Interviewer: A phenylalanine near the end of the target's chain lies against both helices of the starting minibinder. The target is a putative lipocalin from Rhipicephalinae ticks, possibly just one domain of it.

The target sequence is: MISVALFLCVLTVVKAGPRAPTTDYAEDSHFYAEQNLSVLIAIEEPLFVKQRNYKTNTTLTCLSATKIGDLGNNQYNYTLKARSGTINISYPVTMTANKTGNHTTYNAVIYKEDPDEPEMNHKIVTMNDNHTCFVLVRAKENSTHECFIVVTASSAKQDIPRRCQQVYDFYCPGNSTVLYNENCTA

The starting binder is: MTPREIEIEAEKIKTAHAMHDLFLLHHAVLKADDDGTIPPAEAERLLTEAREAFHAAMRTMKALN

Computed backbone of the complex, before any changes:
Amino acid sequence: MISVALFLCVLTVVKAGPRAPTTDYAEDSHFYAEQNLSVLIAIEEPLFVKQRNYKTNTTLTCLSATKIGDLGNNQYNYTLKARSGTINISYPVTMTANKTGNHTTYNAVIYKEDPDEPEMNHKIVTMNDNHTCFVLVRAKENSTHECFIVVTASSAKQDIPRRCQQVYDFYCPGNSTVLYNENCTA
Amino acid sequence: MTPREIEIEAEKIKTAHAMHDLFLLHHAVLKADDDGTIPPAEAERLLTEAREAFHAAMRTMKALN
């Protein structure tokens, strides 16, 4: 015989919780308007990586991406450039637009960050209103947030805009490596 | 499911709600700061506190595996 008190406790537990909310800023519908990939892809000038919070197997600096063209089928050609000491490195990469979670527009791009890295999904976390800075997070196991900030070349010598800097500091824990300096060229 | 597994799942859900509330709070403070509706020093304090709490919650979530 189940007591009324026990029965009511079971009912309240079953009805009590909505689903756990997303723990991912990049997947919360409150922020979808800041995550539209079409804004980033529309930029024709070079984009520089200002900083990131994760280490790679290389010591490349002056990382930049410049759009070559639209391949159709949600694919885009970019030239990736980097500097290794005094040597400039340049190679083309295909970036594939992607939708993650419940996004109804493209919010992510799949590509290799360098030849020795695996192809990874990169989600837009936020961008500023002037569309001169973007925070991206790359897919990794667990709840580790591996992030970087990109800026337009025309704004690269300026401080990172407040929204991108504040959201990066919040979402992307750990020490950052600065990859851009005033001598960087695209 | 064992009682221990139930307790871990409940803590994951609680931590997820806290993380969600923290990034909503952080965003709201950042907008209020941009709009000039709170003092800049208060905005910096709140943004810092929210960030530290969010990072702690991320560590808790990772520890819950």

Designer: That residue is the target's Phe170. All structures and outcomes here are computed, and no experiment confirms them. Each trial modifies the best design so far, the incumbent, and is compared with it.

Interviewer: Does the binder substitution His26Leu lose or gain affinity?

Designer: It is predicted to lose affinity. On the first helix, His26 rests against target Gln166 and Phe170. Leucine keeps Phe170 but trades Gln166 for Val167, so a polar ring may suit this partly polar spot better.

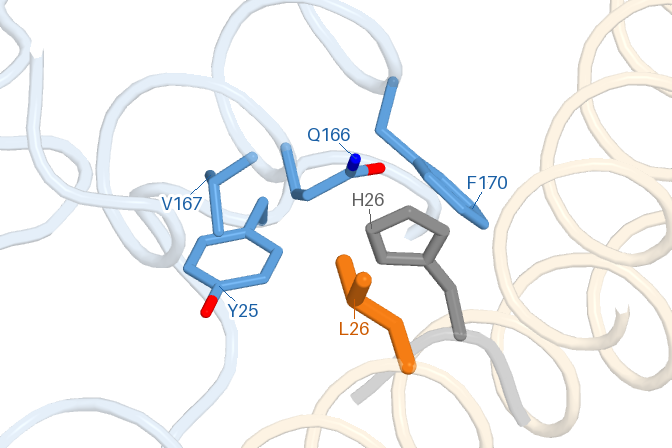
His26Leu near target Gln166, Val167 and Phe170, with the old side chain gray, the new one orange and target residues blue. Only one of the repeated predictions is pictured each time, with dashes for its possible hydrogen bonds; the discussion ignores those that don't recur across predictions.

Interviewer: Tell me if Ala50Thr with Arg51Lys compromises binding.

Designer: No, predicted binding is about the same, so the incumbent stays. On the second helix, threonine only grazes target Phe170, as alanine does. Lysine keeps arginine's positive charge and its contacts with target Asp169 and Phe170.

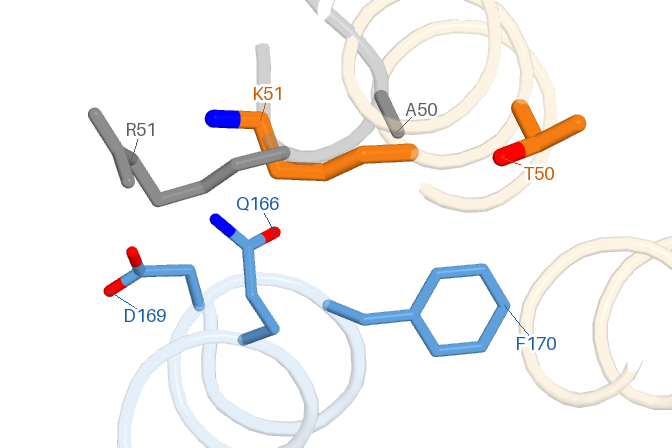
Ala50Thr and Arg51Lys near target Gln166, Asp169 and Phe170.

Interviewer: Rate Met19Ser with Leu24Arg as positive, negative or null for affinity.

Designer: Negative, by the prediction. Arginine keeps leucine's contacts with target His30 and Phe31, adding a hydrogen bond to His30 and a salt bridge to target Asp28. But the short serine hardly reaches target Thr23, which methionine covers, and binder Met58 leaves target Pro173. Lost packing may outweigh the new polar bonds.

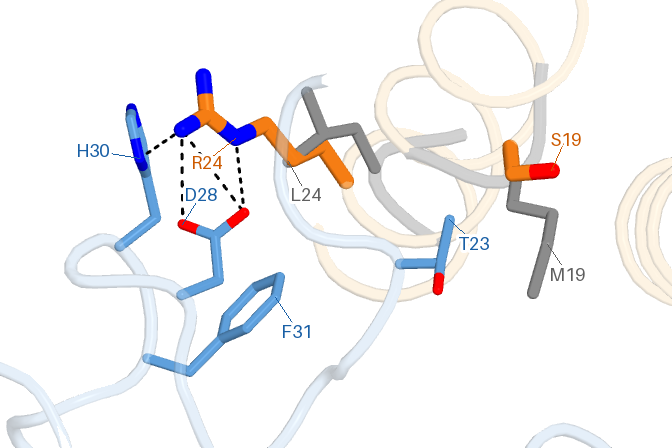
Met19Ser and Leu24Arg near target Thr23, Asp28, His30 and Phe31.

Interviewer: Is Met58Val a gain or a loss?

Designer: A predicted loss. Met58, late in the second helix, reaches target Pro173, while valine makes no lasting contact. Valine is also nonpolar, but probably too short.

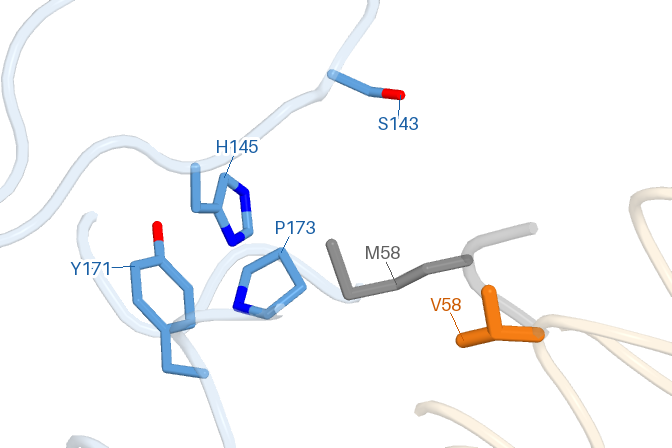
Met58Val near target His145, Tyr171 and Pro173.

Interviewer: Does Asp33Val with Phe54Glu compromise binding?

Designer: Yes, severely in the prediction, and the binder can no longer be placed reliably. In the incumbent, Asp33 forms a salt bridge with target Arg162, and Phe54 lies against target Phe170. Removing that bridge or putting a charge beside the ring could each be costly.

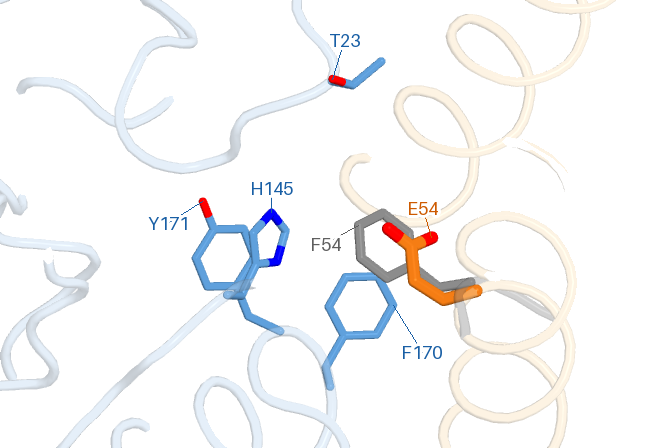
Phe54Glu, laid onto the earlier design's pose, near target His145, Phe170 and Tyr171.

Interviewer: How do you rate Phe23Met with Ala50Thr?

Designer: Strongly positive in the prediction, and this becomes the incumbent. Methionine keeps phenylalanine's contacts with target Thr23, Asp24, Tyr25, Phe31 and Phe170, dropping Asp28. Thr50 brushes target Val4 as well as Phe170. A flexible side chain may fit the crowded space at binder position 23 better than a rigid ring, though neither substitution is tested alone.

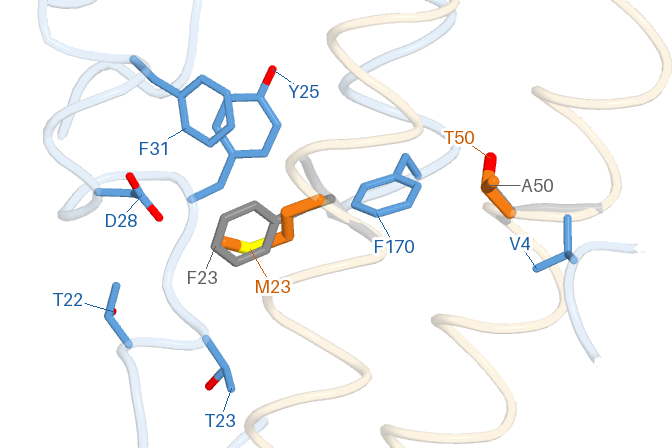
Phe23Met and Ala50Thr, with the old binder laid onto the new pose, near target Val4, Thr23, Tyr25, Asp28, Phe31 and Phe170.

Interviewer: Does Arg51Lys alone lose or gain affinity against this incumbent?

Designer: Neither, as modelled, so arginine stays. Both long, positive side chains lie along target Asp169 and Phe170. Binder Lys31 comes near the similarly charged target Arg163, with no evident net cost.

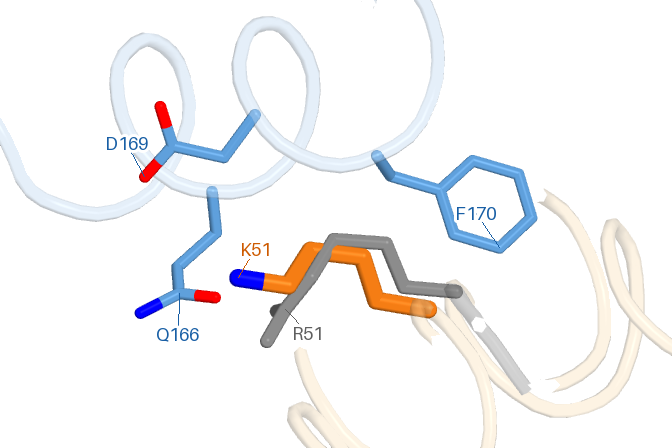
Arg51Lys near target Gln166, Asp169 and Phe170.

Interviewer: Tell me whether Met23Arg with Glu44Arg compromises binding.

Designer: Yes, predicted binding weakens. Arg23 keeps target Tyr25 and Phe170, bonds to the target's Thr22 backbone and forms a salt bridge with its Asp28, but gives up its Thr23, Asp24 and Phe31. Reversing the charge at binder position 44 removes the bridge to target Arg162. Hydrogen bonds from binder His20 to target Asp28 and binder His27 to target Glu34 also vanish. The new bonds apparently cannot repay these losses.

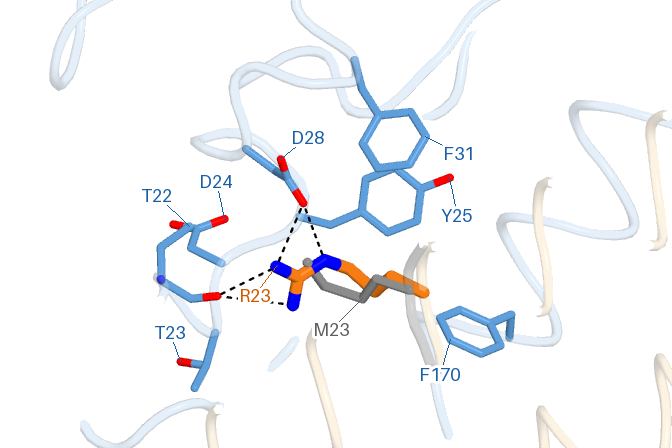
Met23Arg near target Thr22, Tyr25, Asp28, Phe31 and Phe170.

Interviewer: Is His20Thr with Arg51Trp positive, negative or null?

Designer: Strongly negative in the prediction, with no trustworthy placement of the binder. In the incumbent, His20 touches target Pro21 and Thr22 and hydrogen-bonds to target Asp28. Threonine may be too short for that, and tryptophan may be too bulky where Arg51 meets target Asp169 and Phe170.

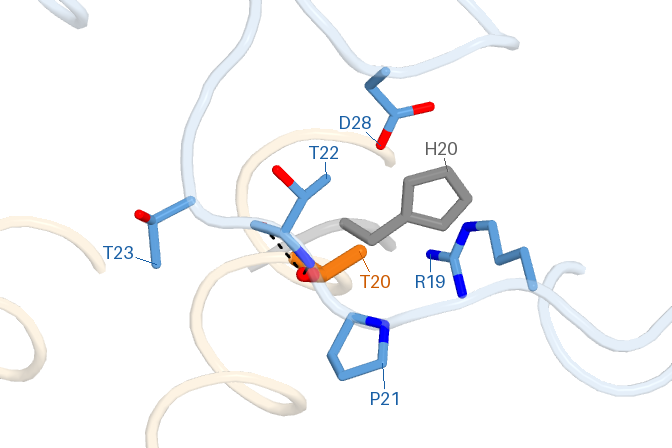
His20Thr near target Pro21, Thr22 and Asp28.

Interviewer: Does Met58His gain affinity or lose it?

Designer: It is expected to lose affinity. Like valine, histidine fails to hold target Pro173, which suggests that this spot suits a long, flexible, nonpolar side chain. Binder Asp34 also approaches target Asp129, a possible repulsion.

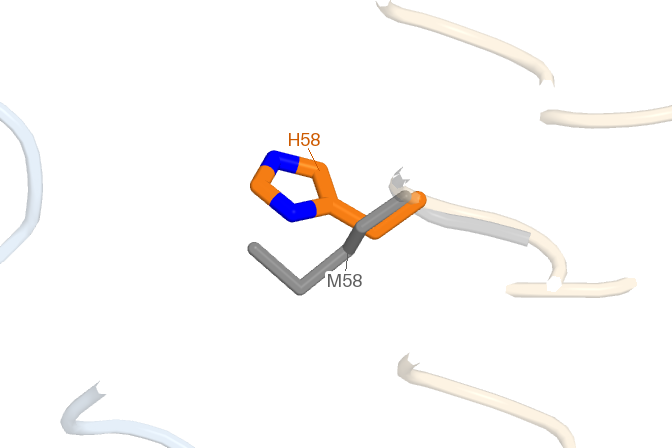
Met58His, with the old binder laid onto the new pose and no target residue near enough to draw.

Interviewer: Is binding compromised by Ile13Phe with Met19Thr?

Designer: Yes, the computed binding is weaker. Isoleucine only skims the target loop around Ala20, whereas phenylalanine settles against its Arg19 and Ala20. Threonine keeps methionine's contact with target Thr23. Binder Met58 loses target Pro173, which may matter, but the local contacts do not explain the decline.

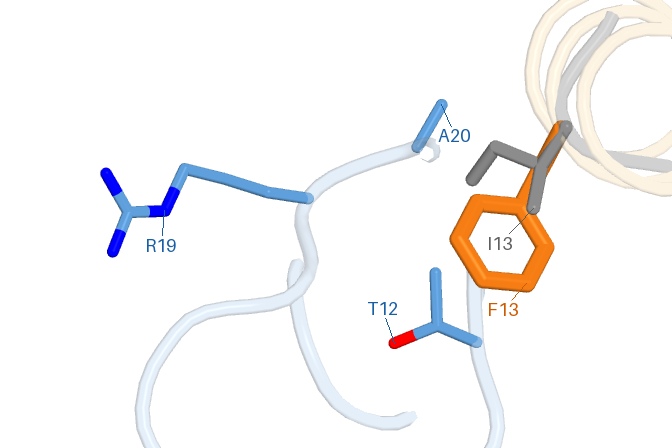
Ile13Phe, with the old binder laid onto the new pose, near target Thr12, Arg19 and Ala20.

Interviewer: Rate Ala18Glu for affinity.

Designer: Positive, by the prediction, and it becomes the incumbent. At this first-helix position, alanine and glutamate both have only glancing contact with target Leu8, so the contacts offer no reason for the gain.

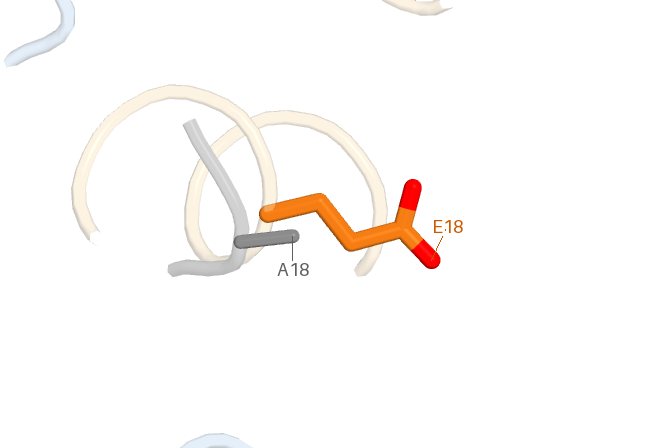
Ala18Glu, with no target residue near enough to draw.

Interviewer: Does Leu25Met with Leu47Ala lose or gain affinity?

Designer: The prediction is a loss. Methionine drops Leu25's contact with target Phe7, and alanine scarcely reaches target Gln166, where Leu47 rests. The binder shifts, breaking the salt bridge from its Glu44 to target Arg162 and the hydrogen bond from its His55 to the target's Asp169 backbone. One or both leucines may help seat the helices.

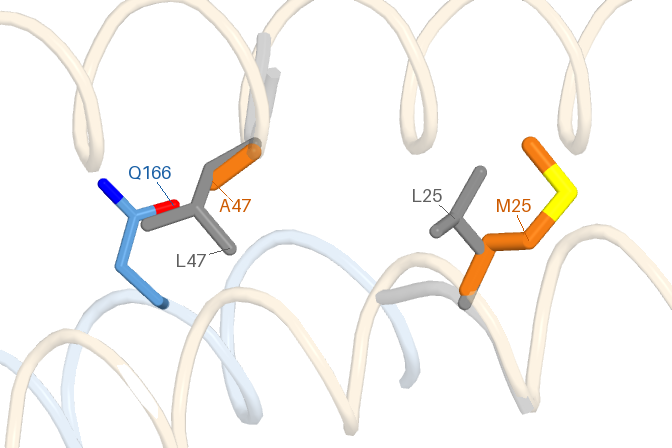
Leu25Met and Leu47Ala, with the old binder laid onto the new pose and target Gln166 drawn.

Interviewer: Tell me if His55Lys compromises binding.

Designer: Yes, the predicted loss is large. His55 hydrogen-bonds to the backbone of target Asp169 and Phe170, at the end of their helix, and leans on target Pro173. Lysine hardly engages any of this. Binder Met58 also loses target His145 and Pro173, and binder Ile13 loses target Ala20. The histidine ring probably holds a bonding geometry that flexible lysine cannot.

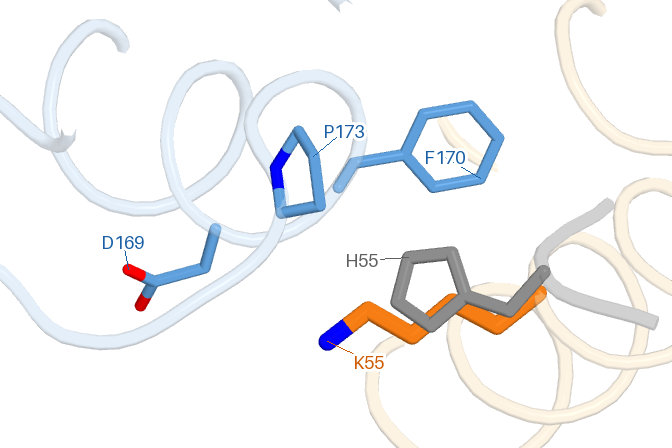
His55Lys near target Asp169, Phe170 and Pro173.

Interviewer: What is your rating of His26Ala with Thr50Met?

Designer: Strongly negative, as computed. Alanine keeps target Phe170 but loses Gln166, while methionine merely grazes Phe170 and leaves target Val4. Binder Glu44 gains a hydrogen bond to target Gln166, but binder Phe54, His55 and Met58 lose target Tyr171, Pro173 and His145, respectively. This fits the earlier sign that His26 matters, though Met50 may share the blame.

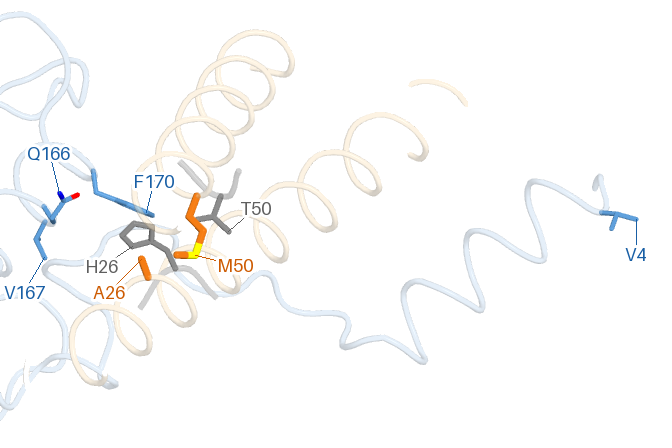
His26Ala and Thr50Met near target Val4, Gln166, Val167 and Phe170.

Interviewer: Which design is best overall?

Designer: The one carrying Phe23Met, Ala50Thr and Ala18Glu. It is predicted to bind far better than the start, with a confidently modelled interface.

Its sequence is: MTPREIEIEAEKIKTAHEMHDLMLLHHAVLKADDDGTIPPAEAERLLTETREAFHAAMRTMKALN

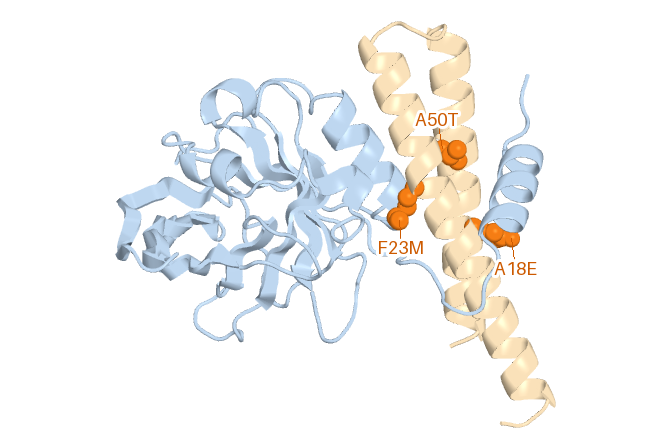
The whole final complex, with the target pale blue, the binder pale orange and side chains that differ from the start as orange spheres.

Interviewer: What does this target want from a binder?

Designer: The predictions favor surrounding target Phe170 with binder Met23, His26, Phe54 and a long, positive side chain at 51, either arginine or lysine. Single substitutions give the clearest evidence: histidine at 55 for backbone hydrogen bonds, histidine at 26 beside target Gln166, methionine at 58 to reach target Pro173, and, without an evident reason, glutamate at 18.

Paired substitutions suggest, less firmly, flexible nonpolar packing at binder position 23, histidine at 20 for target Asp28, acidic residues at 33 and 44 facing target Arg162, and leucines at 24, 25 and 47. The predictions discourage shortening side chains that reach the target, placing charge against its aromatic residues, and trading established packing for a new salt bridge.